The target is hypoxic response protein 1, and the sequence used may represent only one domain of it.

Target sequence: MSAVREFMTTNAQCIEEDKTLQEAARLMRDMDCGSLPICGHDGKLTGFITDRDIVVKCLAEGKDAREVRASELATGKPYWVDADANVDEAVTMMEEHQVRRLPVISDHKLVGIISQGDIARNHYAEQRLGEMVEHISAKEHMSH

Starting antibody Fv: VH: QVQLVQSGAEVKKPGESVKVSCKASGYTFTSYNMHWVRQAPGQGLEWMGWIIPFSDYTQYNEKFKGRVTITADKSTSTAYMELSSLRSEDTAVYYCARQANALNYWGQGTTVTVSS VL: DIQMTQSPSSLSASVGDRVTITCKASQNIGKYLAWYQQKPGKAPKLLISSASKLQSGVPSRFSGSGSGTDFTLTISSLQPEDFATYFCQQQGKTKWTFGQGTKVEIK

Predicted structure:
């Protein structure tokens, strides 16, 4: 019924796996976001990196962010949804992995980002989705 | 030192095509999306489309009905916008703009004049 | 498609005045709203992203507010160099669309 591409934003940018953590941090700052998809040269999603990863896995380890590559932190499986998947699949994945944003893939390439807020602000299934979004958001709502 | 330097002004006839270049420097070209925006004389800004230079994924404003093609050359850090089947109403200044969260750096603009 | 409607289309004000420009989105766009300043013959310059985040090098007399569908750009004390046209833009919900612009003239 409603595909992910109808809810996603195209304000998605990827950090190449061979770029440094300093470059990743600059992109996060410039995008005003705390996480980025990691992509290989062919556009394939290979991982996901957060500002927390940089703090915990680089700085706390005494490593130099100017020398550590994004690929060195791409050890976990990335979270993503297909652009033509039903938007309910994205909601399920956000709940399952406790994330508020997911990379959107089409033809093996990053094409967008879908967020909890994007889904909640649209008219689609607002009754049903409002209940699910409220459930996902309960923890962070109480913490803000 | 982020710079976007565009190609020079063009004078074209209806039915021809124009290809405008945008050479980027001072940043990692493949990490930031590139947009094309135009402005007709005395008018507002009109978004034409964008490209992810990393993957060559593009999205276009449907208004141009497949007349626009946006490309990127990673080896020269240069984006291109080609507009075909030109009409007099395509007379405008064409800008490239680098996306961070928003369009934070702009080229100087390229004037394209379409006249019979 | 998301339409962005600015008000007013033009205004005249004196140096020192507080100027307010509004932008209304046809759909909820959250905080994905940018403001640009454009002087004659020049490329636009980004002032504010994410509705309220002031860009580096932009004077603090500029501020942005709002979320959802209603957004405001405020110039707290207008200066002679603020003569320009101002555009809002929704940041990538769908097509990246601009408002029609607001021309600010200094009396």
């Amino acid at each position: 019924m409603s595909a992910v591409r109808e809810f996603m934003t195209t304000n998605a940018q990827c950090i190449e796996e061979d770029k440094t953590l300093q470059e990743a941090a600059r992109l996060m700052r410039d995008m005003d976001c705390g996480s980025l998809p990691i992509c290989g040269h062919d556009g394939k999603l290979t991982g996901f990196i957060t500002d927390r990863d940089i703090v915990v896995k680089c700085l706390a380890e005494g490593k130099d962010a100017r020398e550590v590559r994004a690929s060195e932190l791409a050890t976990g499986k990335p979270y993503w949804v297909d652009a033509d998947a039903n938007v309910d699949e994205a909601v399920t994945m956000m709940e399952e992995h406790q994330v508020r944003r997911l990379p959107v893939i089409s033809d093996h390439k990053l094409v967008g980002i879908i967020s909890q807020g994007d889904i909640a602000r649209n008219h689609y299934a607002e009754q049903r989705l409002g209940e699910m979004v409220e459930h996902i958001s309960a923890k962070e709502h109480m913490s803000h | 030192q982020v710079q976007l330097v565009q190609s020079g002004a063009e004078v074209k006839k209806p039915g021809e095509s124009v290809k405008v270049s945008c050479k980027a420097s001072g940043y990692t070209f493949t990490s930031y999306n590139m947009h094309w925006v135009r402005q007709a004389p005395g008018q507002g800004l009109e978004w034409m489309g964008w490209i992810i230079p990393f993957s060559d994924y593009t999205q276009y404003n449907e208004k141009f009905k497949g007349r626009v093609t946006i490309t990127a050359d990673k080896s020269t850090s240069t984006a291109y916008m080609e507009l075909s089947s030109l009409r007099s109403e395509d007379t405008a200044v064409y800008y490239c703009a680098r996306q961070a969260n928003a369009l934070n750096y702009w080229g100087q603009g390229t004037t394209v004049t379409v006249s019979s | 498609d998301i339409q962005m409607t600015q008000s007013p289309s033009s205004l005249s004000a004196s140096v020192g005045d507080r100027v307010t420009i509004t932008c209304k989105a046809s759909q909820n766009i959250g905080k994905y709203l940018a403001w640009y300043q454009q002087k004659p013959g020049k490329a636009p310059k980004l002032l504010i992203s994410s509705a309220s985040k002031l860009q580096s090098g932009v004077p603090s007399r500029f501020s942005g507010s709002g979320s959802g569908t209603d957004f405001t750009l405020t110039i707290s004390s207008l200066q002679p160099e603020d003569f320009a046209t101002y555009f809002c833009q929704q940041q990538g919900k769908t097509k990246w669309t601009f408002g029609q612009g607001t021309k600010v003239e200094i009396k």

The site comprises helical residues including R5, L27, D30, M31, D118, R121 and N122, strand residues C39 and K109 to V111, and loops including M8 to N11, Q13, E16, D32 and G40 to G43. Numbering is sequential along each chain. Antibody residues are marked heavy or light, and unmarked residues belong to the target. All structures and changes in binding are computational predictions, none confirmed by measurement. The starting design is the initial lead.

The first mutant is heavy A100N/light G92L. Heavy A100 lies against D30 and hydrogen-bonds to Q13 through its backbone, while light G92 forms a backbone-to-backbone hydrogen bond with T10. The mutant ranks far lower than the start. No reliable binding mode emerges. Both mutations enlarge a small residue whose main chain meets the target, so crowding is plausible, although it cannot be assigned to either.

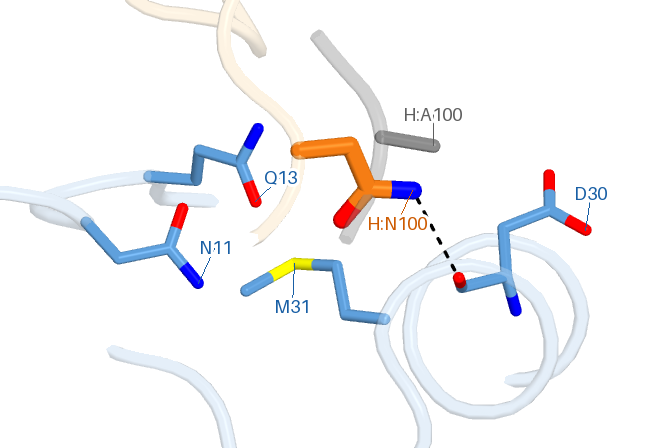
Heavy A100N near N11, Q13, D30 and M31, with the old side chain in gray, the new one in orange and target residues in blue. Dashes in these pictures mark polar contacts in a single prediction; only those that persist from model to model count as bonds in the text.

Heavy Y32R/light N28E replaces a tyrosine that rests on L27 and D30 and hydrogen-bonds to D30, along with an asparagine that lies against R121. The result is a large predicted loss. The model cannot place the antibody with confidence, even though both new charges appear complementary to their neighbours. Charge pairing may be a poor substitute for the original fit.

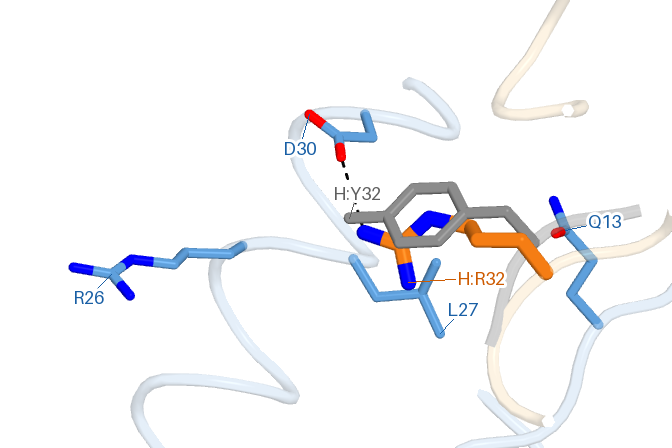
Heavy Y32R with Q13, R26, L27 and D30.

Heavy Y32H/heavy Y57W exchanges the same tyrosine in CDR-H1 and another in CDR-H2, which contacts V111. This mutant scores below the current lead. Its binding mode is uncertain, so contacts offer no explanation. Both positions remain aromatic, suggesting that a ring alone is insufficient at one or both.

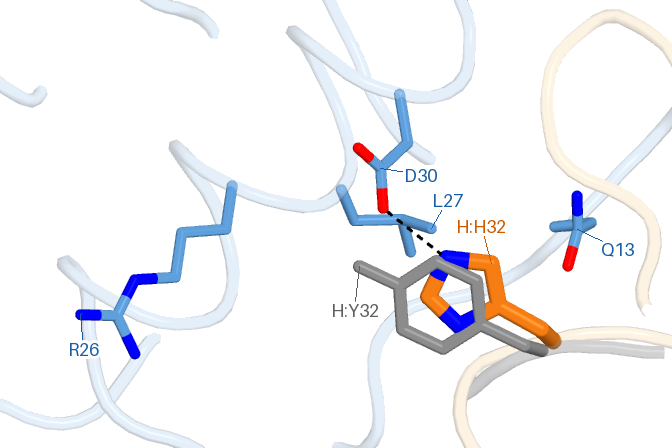
Heavy Y32H with Q13, R26, L27 and D30.

In heavy F54Q/light K93R, the outgoing phenylalanine sits against E16, C39 and G43, and the lysine only grazes E6 to T9 and N122. The modelled interface improves, and both mutations are carried forward. Heavy Q54 hydrogen-bonds to the G40 backbone, whereas light R93 approaches the like-charged R121. Heavy N33 trades packing on Q13 for a hydrogen bond, and heavy Q99 gains one to the T10 backbone, while heavy Q99 and heavy A100 lose their backbone bonds to Q13. The new polar contacts may outweigh these costs, but the contribution of each mutation is unresolved.

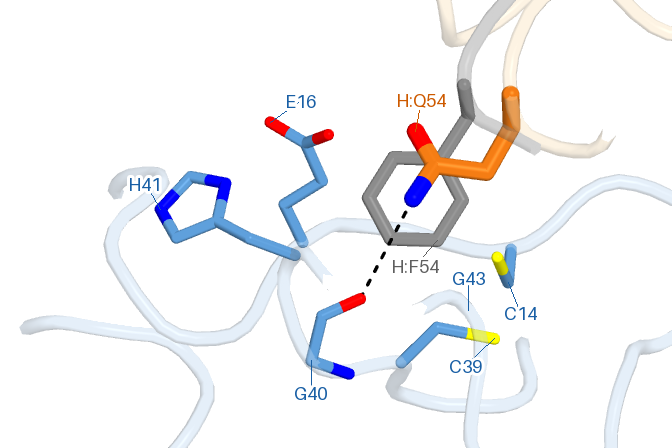
Heavy F54Q with E16, C39, G40, H41 and G43.

Heavy S55V/heavy A100M alters two small residues that touch K109 and D30, respectively. A large predicted loss follows. Heavy V55 now also reaches G43, and heavy M100 reaches M31, but heavy Y32 loses its packing on L27 and D30 and its hydrogen bond to D30. The added bulk probably displaces a contact worth more than those it creates.

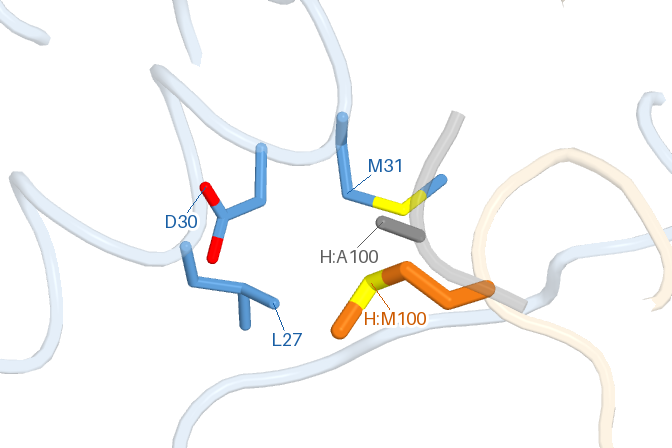
Heavy A100M with L27, D30 and M31.

Heavy R98K/heavy N101E lies in CDR-H3. The arginine brushes D30, and the asparagine bonds to D30 backbone to backbone and also hydrogen-bonds to the M31 main chain. The mutant ranks lower than the current lead. Heavy K98 has no stable target contact, and heavy Q99 loses its bond to T10. Heavy E101 keeps the D30 bond but lies against M31 and D32, where repulsion from the aspartate is a likely cost.

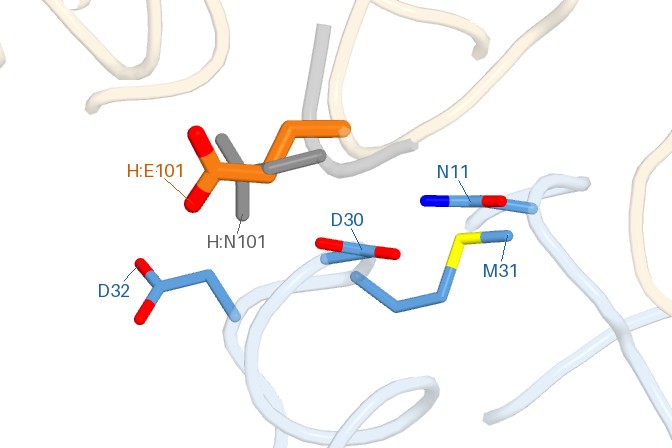
Heavy N101E with N11, D30, M31 and D32.

Heavy S31G/heavy Y57E removes a serine that contacts L27 and the tyrosine that rests on V111. The modelled interface deteriorates sharply. No dependable complex is obtained. Glycine has no side chain to offer L27, and glutamate is a poor partner for valine, so either mutation could weaken packing on these nonpolar residues.

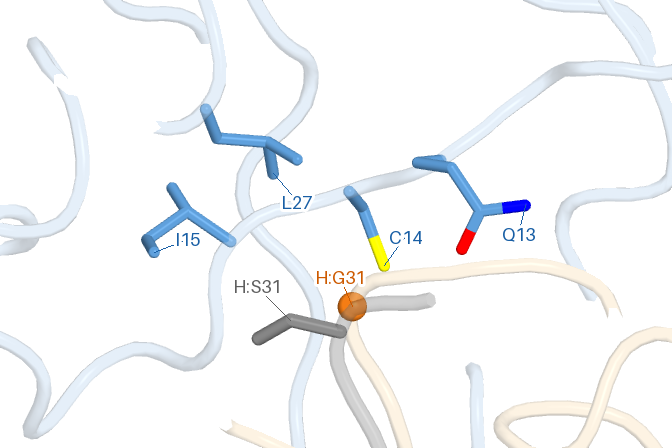
Heavy S31G with Q13, C14, I15 and L27.

Heavy Y57R/light Y32F changes the tyrosine on V111 together with a light-chain tyrosine that lies against T9 and R121 and hydrogen-bonds to D118. It scores far below the current lead. The antibody's placement is again uncertain. Phenylalanine lacks the hydroxyl to bond with D118, but heavy Y57 has now been replaced in three poorly ranked mutants, so its loss is at least as plausible a cause.

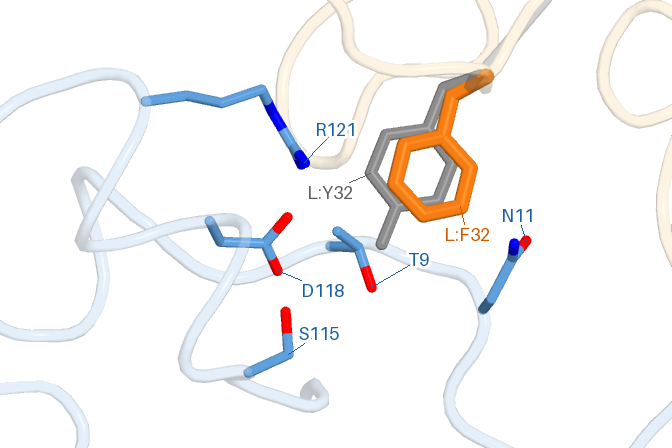
Light Y32F, laid onto the earlier design's pose, with T9, N11, S115, D118 and R121.

Heavy Q54L replaces the glutamine that hydrogen-bonds to the G40 backbone. This single mutation gives a predicted gain and is carried forward. Heavy L54 settles against E16, H41 and G43, and heavy K74 gains a hydrogen bond to the H41 backbone, while heavy N33 loses its bond to Q13. A medium-sized aliphatic side chain appears to fit this loop surface well enough to outweigh the lost polar contacts.

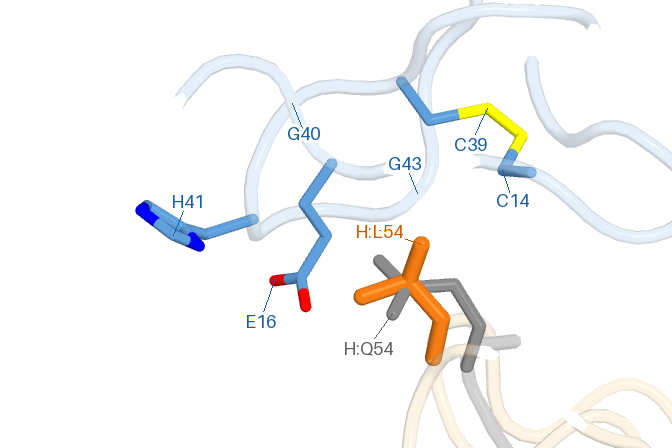
Heavy Q54L with E16, C39, G40, H41 and G43.

Heavy Y32L/light G30D substitutes the tyrosine that engages L27 and D30 and a glycine at the fringe of R121. The mutant ranks far lower. Heavy L32 contacts Q13 and L27 but not D30, and light D30 finds no lasting partner. The heavy T28 bond to E23 disappears, as does the packing of heavy S31 on L27 and light Y32 on T9. Together with the arginine and histidine variants, this suggests that heavy position 32 needs both the ring and the hydroxyl of tyrosine, although none of these mutations is tested alone.

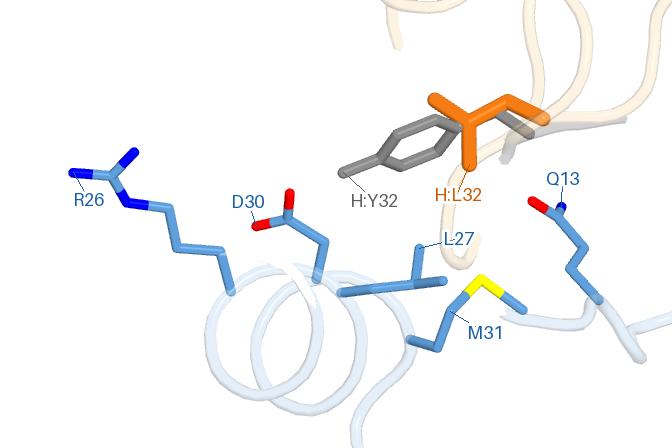
Heavy Y32L with Q13, L27, D30 and M31.

Heavy S55A/heavy A100Q revisits the serine beside K109 and the alanine against D30. The predicted loss is large. No convincing binding mode remains. Asparagine, methionine and glutamine at heavy position 100 all accompany large losses despite their differing polarity, which points to limited space, though the partner mutations may contribute.

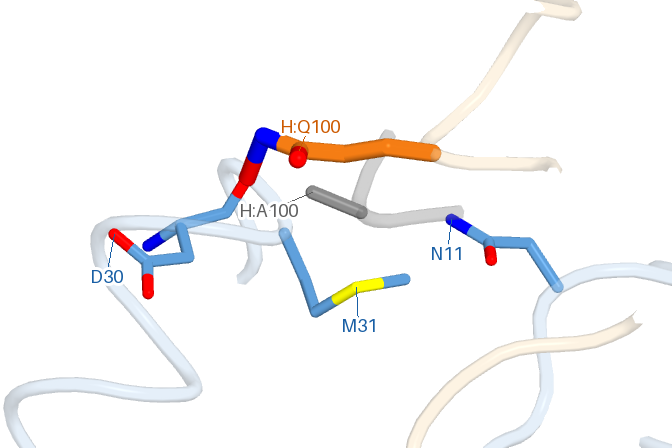
Heavy A100Q with N11, D30 and M31.

Light G92L/light R93G affects adjacent CDR-L3 residues. Both hydrogen-bond to T10 through their backbones, and the arginine also bonds to N122. The ranking is essentially unchanged, and the current lead is retained. Light L92 only skims R121, and light G93 skims M8 to T10. New contacts may compensate: heavy I52 meets V111, heavy Q99 bonds to T10, and light T94 meets M8. Light L92 is thus tolerated here, which casts more suspicion on heavy A100N in the first mutant.

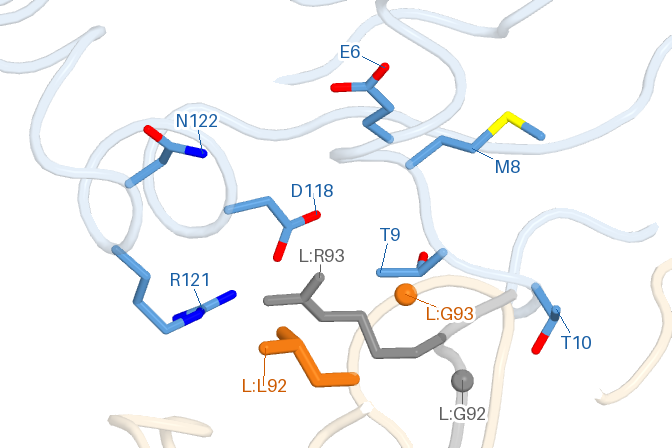
Light G92L/light R93G with E6, M8, T9, T10, R121 and N122.

Heavy W50E/light W96Y replaces two tryptophans at T10, the first packed against it and the second hydrogen-bonded to it. The mutant scores above the current lead, and both mutations are carried forward. Heavy E50 and light Y96 each hydrogen-bond to T10. Heavy Y57 gains a bond to R5, heavy I52 contacts V111, and heavy Q99 contacts N11, while light Y32 loses its packing on T9 and light G92 its backbone-to-backbone bond with T10. Smaller polar side chains may suit the threonine and let neighbouring residues settle, though neither mutation can be credited alone.

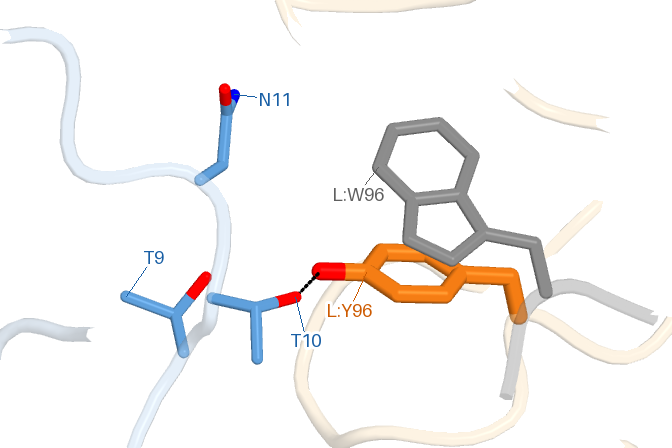
Light W96Y with T9, T10 and N11.

In heavy L54S/light G30Y, the leucine being replaced lies against E16, H41 and G43, and the glycine is in marginal contact with R121. The modelled interface deteriorates. Heavy S54 scarcely reaches G43 and K109. Light Y30 rests on G117 and bonds to its backbone, and light R93 gains a salt bridge to D118 while nearing the like-charged R121. However, light N28 and light Y32 both leave R121. Reduced packing at either site could account for the result.

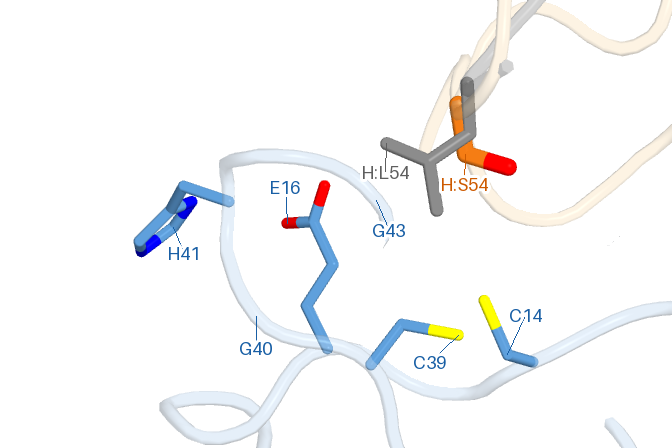
Heavy L54S with E16, C39, G40, H41 and G43.

Light R93L replaces an arginine that hydrogen-bonds to N122 and the E6 backbone. The mutant ranks lower than the current lead. Light L93 merely brushes R121, and light Y32 loses its packing there. New bonds from heavy S55 to the L110 backbone and from heavy N101 to the M31 backbone do not make up the difference. The arginine's polar reach probably helps, although the earlier neutral result with light G92L/light R93G indicates that its loss can be offset.

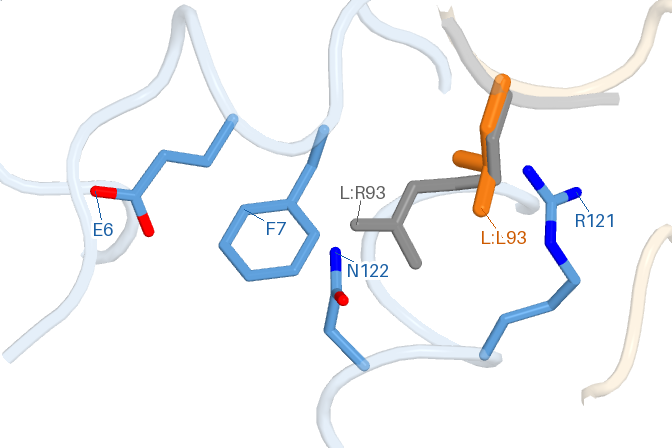
Light R93L with E6, F7, R121 and N122.

The best design overall is heavy W50E/heavy F54L/light K93R/light W96Y relative to the start. It ranks far higher than the starting antibody, and its interface is predicted with confidence.

Final sequence: VH: QVQLVQSGAEVKKPGESVKVSCKASGYTFTSYNMHWVRQAPGQGLEWMGEIIPLSDYTQYNEKFKGRVTITADKSTSTAYMELSSLRSEDTAVYYCARQANALNYWGQGTTVTVSS VL: DIQMTQSPSSLSASVGDRVTITCKASQNIGKYLAWYQQKPGKAPKLLISSASKLQSGVPSRFSGSGSGTDFTLTISSLQPEDFATYFCQQQGRTKYTFGQGTKVEIK

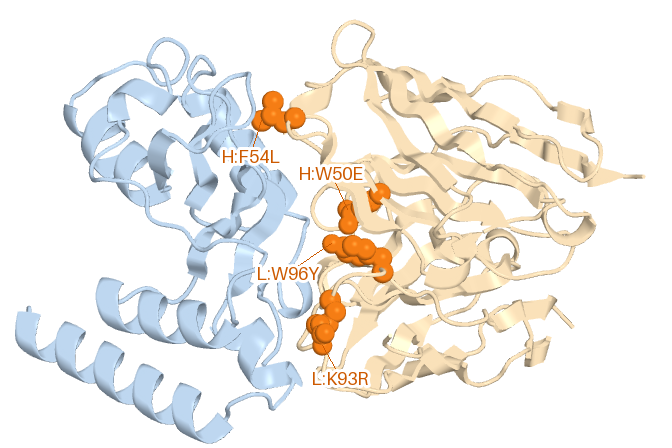
The final complex, with the target in pale blue, the antibody in pale orange and side chains that differ from the start as orange spheres.

For this target, the predictions favor tyrosine at heavy position 32, covering L27 and bonding to D30, and at heavy position 57, covering M8, T10 and V111 and bonding to R5. They favor a small residue at heavy position 100 and a neutral one at heavy position 101, whose backbones bond to N11 and D30, respectively. These preferences are inferred from paired mutations, as is the benefit of the hydrogen-bonding pair heavy E50 and light Y96 around T10. Single mutations support leucine over glutamine at heavy position 54, against E16, H41 and G43, and arginine over leucine at light position 93, reaching E6 and N122. Light N28 and light Y32 on R121 and the salt bridge from light K53 to D32 also persist in the final model. The predictions disfavor replacing either of the two heavy-chain tyrosines, adding bulk at heavy position 100, placing an acidic side chain beside D32, and gaining peripheral contacts at the expense of those on L27, D30 and R121.